Designing a minibinder against an IrrE N-terminal-like domain

A phenylalanine sits on one helix of our target, an IrrE N-terminal-like domain-containing protein from Eubacteriales, within a stretch rich in greasy side chains. Facing it is an 80-residue helical binder. Every structure and outcome here comes from a model, and experiments might disagree.

Target sequence: MTTVNILGTEYKVIREPFADADTDGYCDYTSREIRIRDDNVNEVGDFDELMRKQLRHEIIHAFLAESGLQANFEHYKQFGHEETIIDWIAIQFPKMIKAFQSVNAI

Starting binder: SSSREEIKEELQEFFKEVFGDQFSDPDDVKALIALLEFLVEDFGMDEEQLFKFFKALAKHAGDPNPNEEAIRNILSLLFS

Predicted structure:
């Protein structure tokens, strides 16, 4: 079982076939799961790199959820004021690097 | 395309200036590229918002007055 630590919360990373050919991954912050497609049904040339990109994308969503900004979006349809979001991302960047490395998303 | 390699080189120079040896690993540059892709594709940031992001990144790393011309060169390559 592979896990990634997102601001102190453990998320499971699950690789599996997807029935929907148009979906490559998703983050479910309520169950603390990240799911990434592992079947190359669309015959992508560099499928491993595409899935690494997808995993990085879902990890960033998990950071938004665990930092509380997803909850802010649910209340106000915005993650926060523009300057706050920019500073938030800049502050979290070193932690995002470590999260990516821990699950070989880079 | 050679433009991706030019972007990588400019980002490496920026990392050296701002973070010094602490973030000189090639994986750090790849992570920044991944974050920039997310900011453009998912957050829809434009060039001025990314300029603010690079300044915030440098400020947080302890360099409140980064080389703005270098940042503008990176952005020119990204949005060309």
């Amino acid at each position: 079982m592979t896990t990634v630590n997102i601001l102190g919360t453990e998320y499971k990373v699950i690789r599996e076939p997807f029935a929907d050919a148009d979906t490559d991954g998703y983050c479910d912050y309520t169950s603390r799961e990240i799911r990434i497609r592992d079947d190359n049904v669309n015959e992508v040339g560099d499928f491993d790199e595409l899935m690494r990109k997808q995993l990085r994308h879902e990890i960033i969503h998990a950071f938004l959820a665990e930092s509380g900004l997803q909850a802010n979006f649910e209340h106000y349809k915005q993650f926060g004021h523009e300057e706050t979001i920019i500073d938030w991302i800049a502050i979290q960047f070193p932690k995002m690097i470590k999260a990516f490395q821990s699950v070989n998303a880079i | 395309s050679s433009s991706r390699e030019e972007i990588k080189e400019e980002l490496q120079e920026f990392f050296k200036e701002v973070f010094g040896d602490q973030f000189s690993d090639p994986d750090d540059v790849k992570a920044l590229i991944a974050l920039l892709e997310f900011l453009v594709e998912d957050f829809g940031m434009d060039e001025e918002q990314l300029f603010k992001f690079f300044k915030a990144l440098a400020k947080h790393a302890g360099d409140p007055n980064p080389n703005e011309e270098a940042i503008r060169n990176i952005l020119s390559l990204l949005f060309s």

That phenylalanine is the target's Phe93, and all three binder helices reach it. Each trial edits the working design, meaning the best binder so far, and is judged against it.

True or false: Ala34Ser would cost the binder some of its grip. Prediction: false; it gains a great deal. On the binder's second helix, alanine merely rests against the target's Arg56. Serine keeps that contact and adds a hydrogen bond, a plausible source of the gain. Elsewhere, binder Phe15, Phe23 and Asp28 pick up target Ile97, Lys98 and Gln101, respectively. The edit is carried forward.

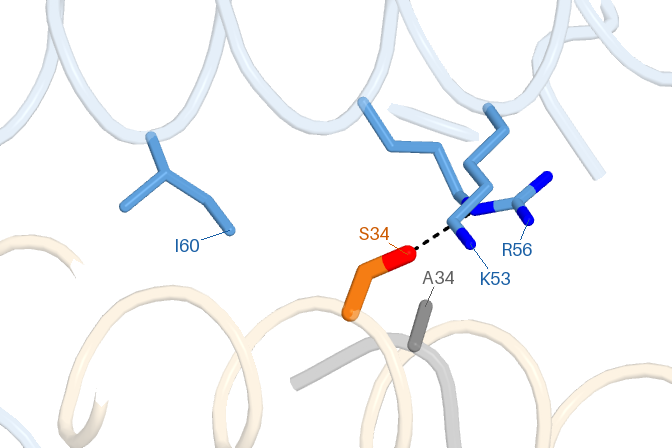
Ala34Ser beside target Lys53, Arg56 and Ile60, with the old side chain gray, the new one orange and target residues blue. The close-ups each come from a single predicted structure, whose polar contacts are dashed; the text goes by what most predictions agree on, which may be fewer bonds.

Is Phe38Arg harmful or helpful? Prediction: very harmful, apparently. This second-helix ring lies against the target's His57, Ile60, His61 and Leu64. With arginine, the model finds no convincing way to dock the binder. A flexible, charged chain is probably a poor substitute for a flat, nonpolar ring here.

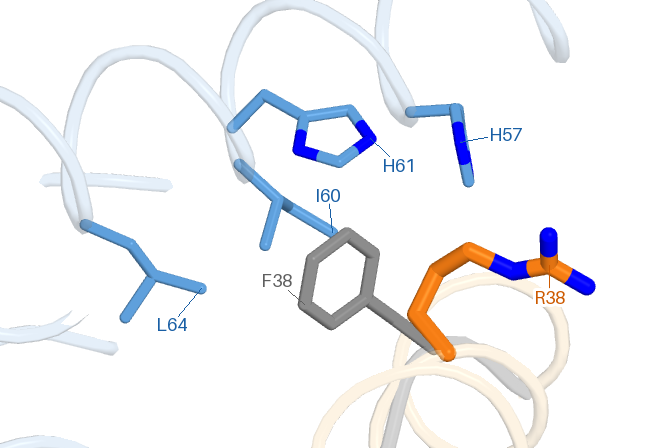
Phe38Arg laid onto the earlier pose, with target His57, Ile60, His61 and Leu64.

Does Ala31Met bring about stronger binding than the working design's? Prediction: no, binding weakens sharply. The alanine, also on the second helix, nestles against the target's Phe93 and Phe100. Methionine leaves the binder without a reliable placement, suggesting too little room for a long side chain.

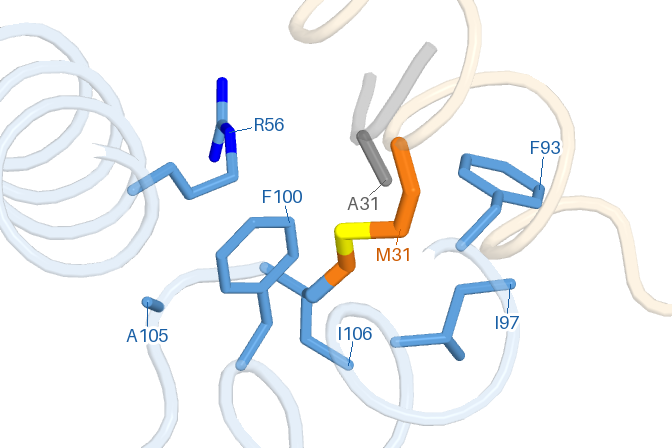
Ala31Met with target Arg56, Phe93, Ile97, Phe100, Ala105 and Ile106.

Does Leu39Met make this binder stickier? Prediction: yes, stickier. From the second helix, leucine only grazes the target's Ile89, whereas methionine settles against it, perhaps because an unbranched chain reaches farther. Binder Met45 also gains contact with target Ile86. The edit joins the working design.

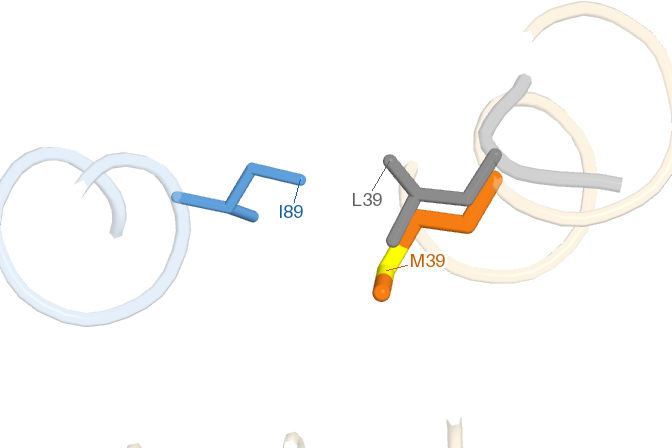
Leu39Met with target Ile89.

True or false: Ala56Val would cost the binder some binding. Prediction: true, much is lost. On the third helix, alanine just brushes the target's Ile86, Asp87 and Ala90. Valine presses on Ile86, but binder Phe15, Phe19 and Phe23 lose contacts around target Phe93, Ile97 and Lys98. The branched side chain may nudge the binder off its seat.

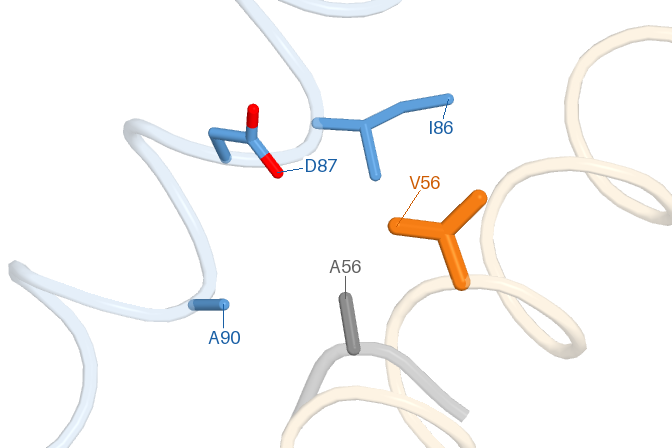
Ala56Val with target Ile86, Asp87 and Ala90.

Is Phe38Ser harmful or helpful? Prediction: very harmful, apparently. Where the ring spans the target's surface from His57 to Leu64, serine manages only a faint touch on Ile60. A small polar group presumably leaves that patch uncovered.

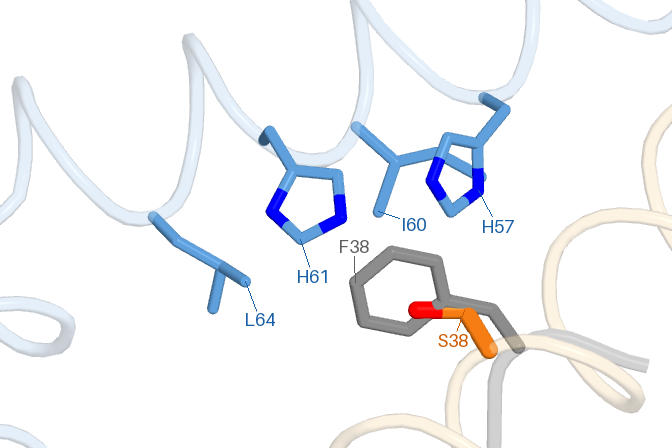
Phe38Ser with target His57, Ile60, His61 and Leu64.

Does Leu32Ala + Asp42Glu + Leu57Met strengthen binding? Prediction: no, binding falls far below the working design's. On the second helix, Ala32 still meets the target's Phe93, and Glu42 lies against target His57, which aspartate hardly reached. On the third, Met57 keeps leucine's contact with Phe93 but loses target Ala90. With the edits arriving together, we cannot assign the blame.

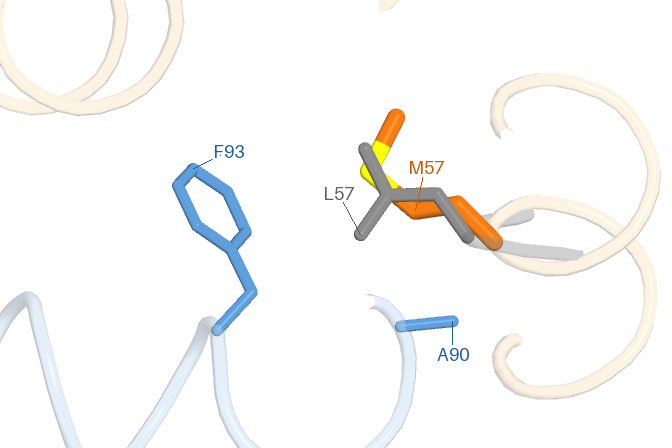
Leu57Met with target Ala90 and Phe93.

Does Leu35Val + Asp42Glu + Lys52Arg make the binder stickier? Prediction: yes, stickier. On the second helix, Val35 keeps the target's Phe93 but gives up Ile89, and the longer Glu42 again reaches target His57. On the third, lysine pairs with target Glu83 and leans on Ile86; arginine leaves Ile86 and forms salt bridges with both Glu82 and Glu83. Its broad charged tip suits neighboring acids, though no edit can claim the gain alone. All three are carried forward.

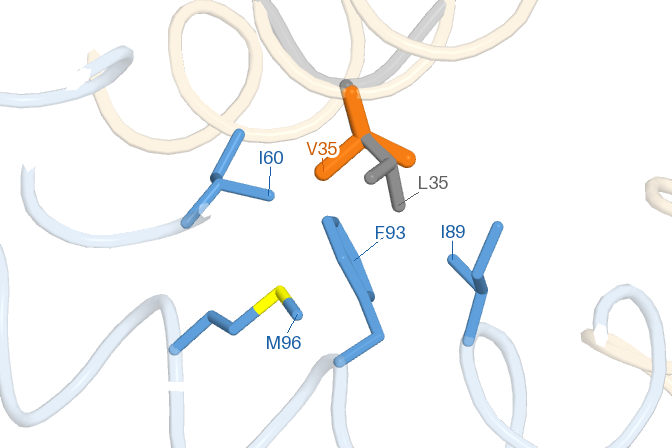
Leu35Val with target Ile60, Ile89, Phe93 and Met96.

True or false: Ala31Leu would cost the binder some binding. Prediction: true, and the loss is large. Leucine touches the target's Ile97, Phe100 and Ile106, but no longer Phe93, while binder Phe15 and Phe23 lose contacts nearby. As with methionine, extra bulk seems to prevent a close approach.

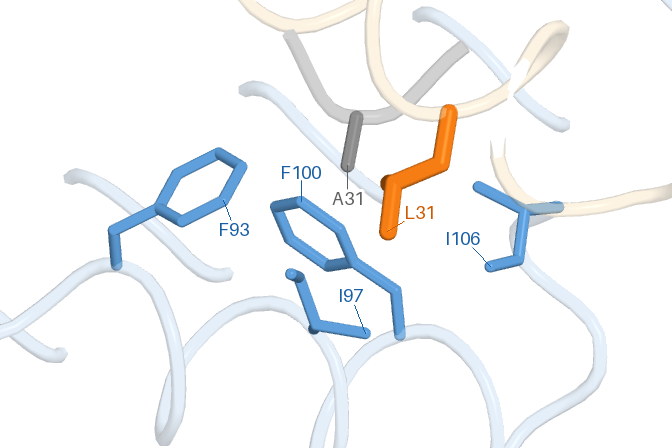
Ala31Leu with target Phe93, Ile97, Phe100 and Ile106.

Is Phe38Tyr harmful or helpful? Prediction: very harmful, apparently. Tyrosine keeps all the ring's target partners and even hydrogen-bonds to His61, so local contacts do not explain the result. Farther off, binder Phe15, Phe19 and Phe23 lose contacts; accommodating the hydroxyl may disturb the wider fit.

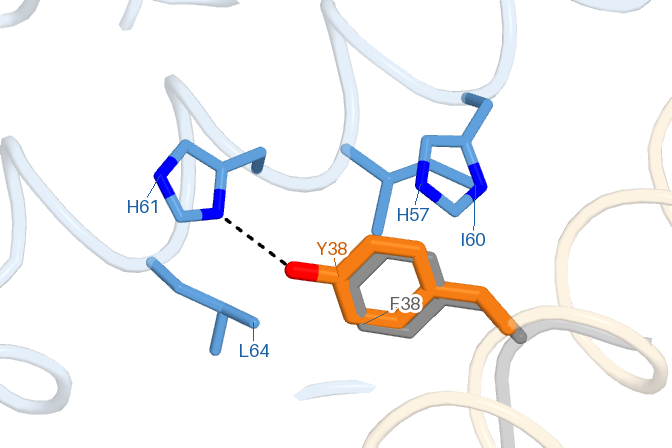
Phe38Tyr with target His57, Ile60, His61 and Leu64.

Does Leu32Ala, by itself, bring about stronger binding? Prediction: no, binding weakens. Alanine still touches the target's Phe93, but binder Ala31 loses that ring and binder Phe15 loses target Ile97. Leucine's bulk may brace this cluster. The edit could therefore account for part of the earlier loss with Leu32Ala + Asp42Glu + Leu57Met.

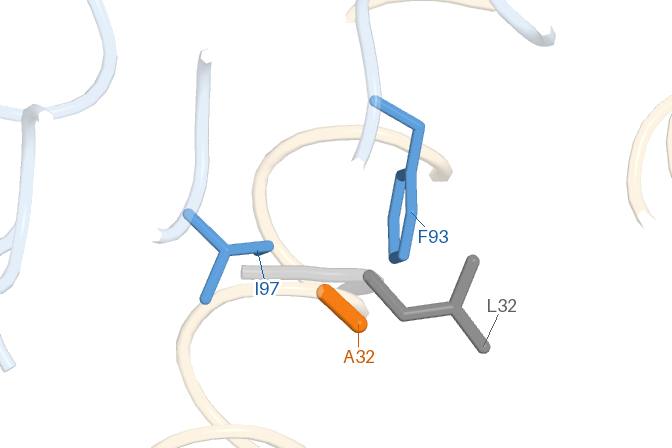
Leu32Ala with target Phe93 and Ile97.

Does Phe15Tyr make the binder stickier? Prediction: no, less sticky. This first-helix phenylalanine lies on the target's Phe93 and Ile97. Tyrosine retains only Phe93, and binder Phe23 comes away from target Pro94, Ile97 and Lys98. A hydroxyl is probably unwelcome in such greasy surroundings.

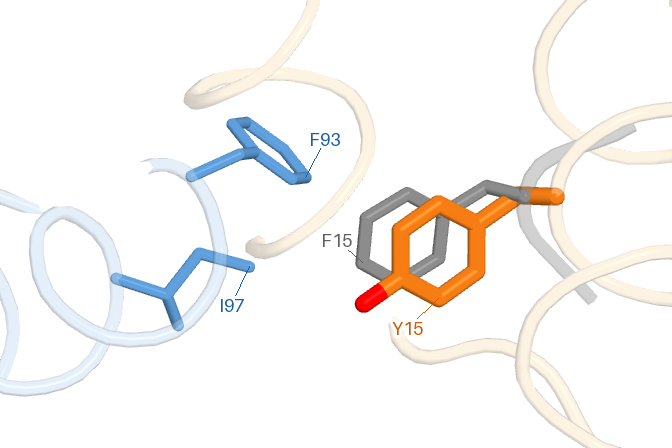
Phe15Tyr with target Phe93 and Ile97.

True or false: Phe23Glu would cost the binder some binding. Prediction: true, binding is lost. From the loop after the first helix, phenylalanine covers the target's Pro94, Ile97 and Lys98. Glutamate finds no lasting partner, not even that lysine, and the hydrogen bond from binder Asp28 to target Gln101 disappears. The spot seems to need nonpolar surface more than a complementary charge.

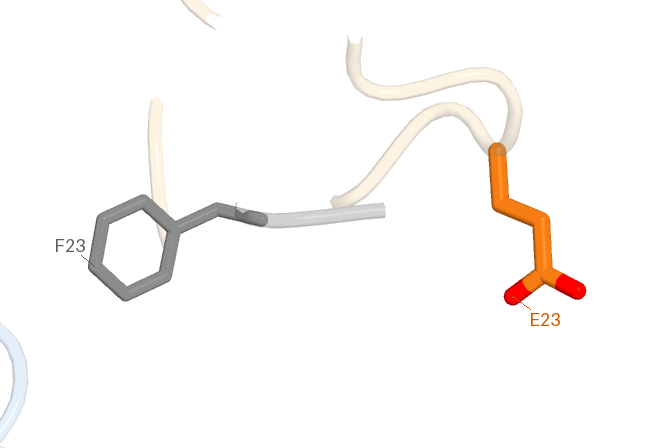
Phe23Glu, with the old binder laid onto the new pose and no target residue near enough to draw.

Is Phe38Val + Glu42Gln + Leu57Met harmful or helpful? Prediction: very harmful, apparently. Val38 retains the target's His57 and Ile60 but falls short of His61 and Leu64. Gln42 trades contact with His57 for a hydrogen bond to His61, and Met57 keeps target Ala90 and Phe93. The missing ring is a natural suspect, given the other replacements at binder position 38, but this trial does not isolate it.

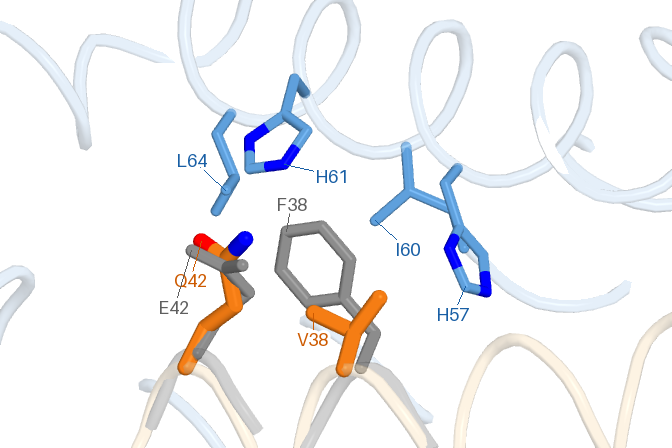
Phe38Val + Glu42Gln with target His57, Ile60, His61 and Leu64.

Does Phe23Leu + Arg52Asn + Phe53Arg bring about stronger binding? Prediction: no, binding weakens greatly, and the binder shifts position. Leu23 meets the target's Phe93 instead of the Pro94 patch. Asn52 forfeits the salt bridges, only skimming target Glu82. On the third helix, Arg53 pairs with Glu82, abandoning the phenylalanine's seat on target Ile89 and Ala90. The new ion pair does not appear to repay these combined losses.

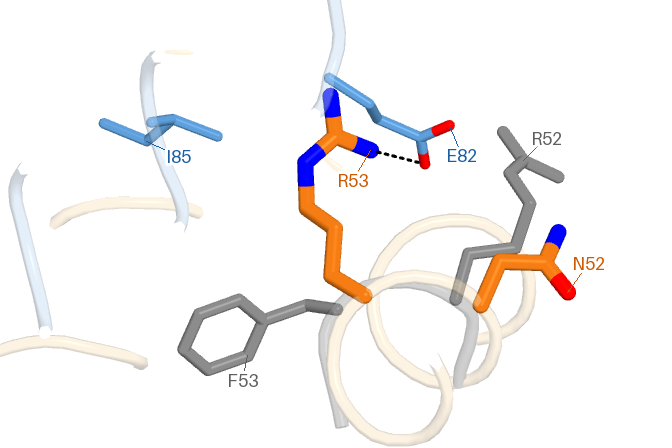
Arg52Asn + Phe53Arg with target Glu82 and Ile85, the old binder laid onto the new pose.

Does Glu37Gln make the binder stickier? Prediction: no, less sticky. On the second helix, glutamate forms a salt bridge with the target's Lys53. Glutamine, similar in shape but neutral, offers only a hydrogen bond. No other contact changes, so the charge probably matters.

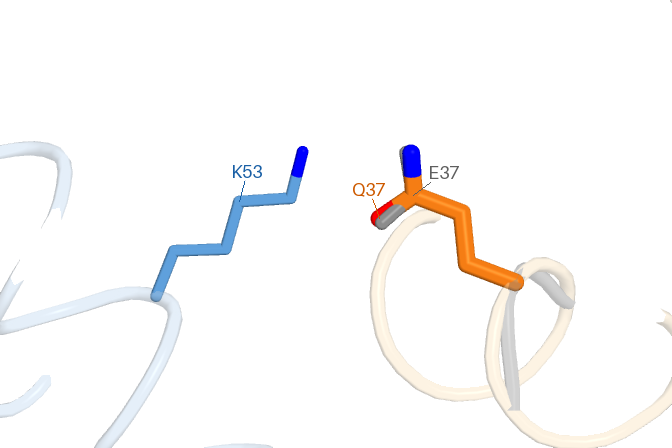
Glu37Gln with target Lys53.

True or false: Phe23Ala would cost the binder some binding. Prediction: true, binding drops. Alanine makes no consistent contact with the target, and binder Phe15, Phe19 and Asp28 lose contacts too. Since both alanine and glutamate fall short, the likely common cause is removal of the ring from the target's Pro94, Ile97 and Lys98.

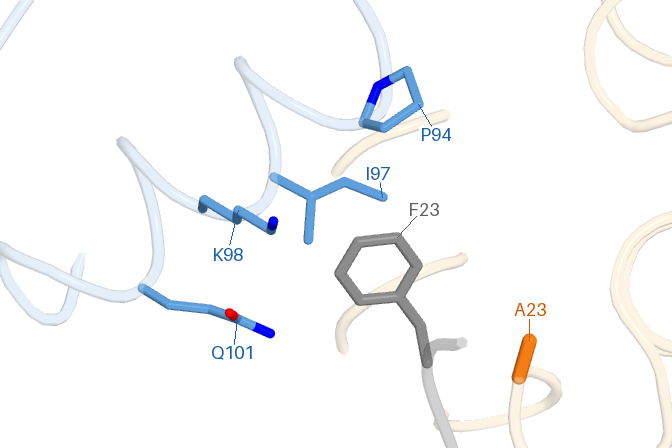
Phe23Ala with target Pro94, Ile97, Lys98 and Gln101.

The best design overall carries Ala34Ser + Leu35Val + Leu39Met + Asp42Glu + Lys52Arg. It is predicted to bind far better than the starting binder, with a confidently modelled interface.

Final binder: SSSREEIKEELQEFFKEVFGDQFSDPDDVKALISVLEFMVEEFGMDEEQLFRFFKALAKHAGDPNPNEEAIRNILSLLFS

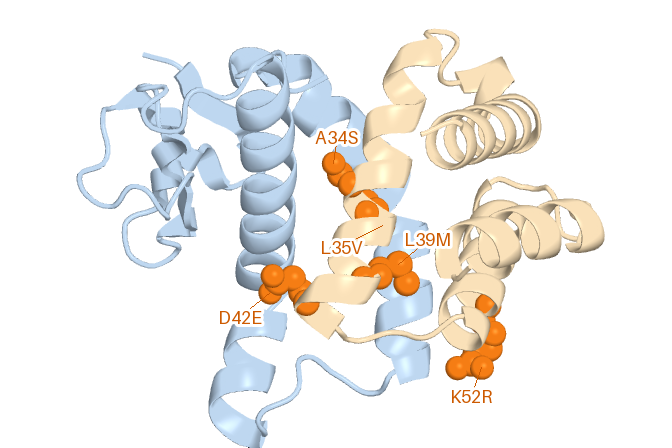
The final complex, target pale blue and binder pale orange, with side chains that differ from the start as orange spheres.

What, then, does this target want? The predictions favor nonpolar cover around its Phe93 and Ile97, supplied by binder Phe15, Leu32 and the loop's Phe23, with a small alanine at 31. They favor phenylalanine at binder position 38 for the target patch from His57 to Leu64, methionine at 39 against target Ile89, and alanine over valine at 56. Binder Phe43 and Phe53 also cover Ile89, though neither is tested alone.

Among polar contacts, they favor binder Ser34 for target Arg56 and a negative charge at binder position 37 for target Lys53. Binder Arg52, facing target Glu82 and Glu83, is supported only as a package with Val35 and Glu42. The predictions argue against enlarging the close-fitting alanines, trimming Leu32, and replacing the rings at 15, 23 or 38, even with tyrosine at 15 or 38.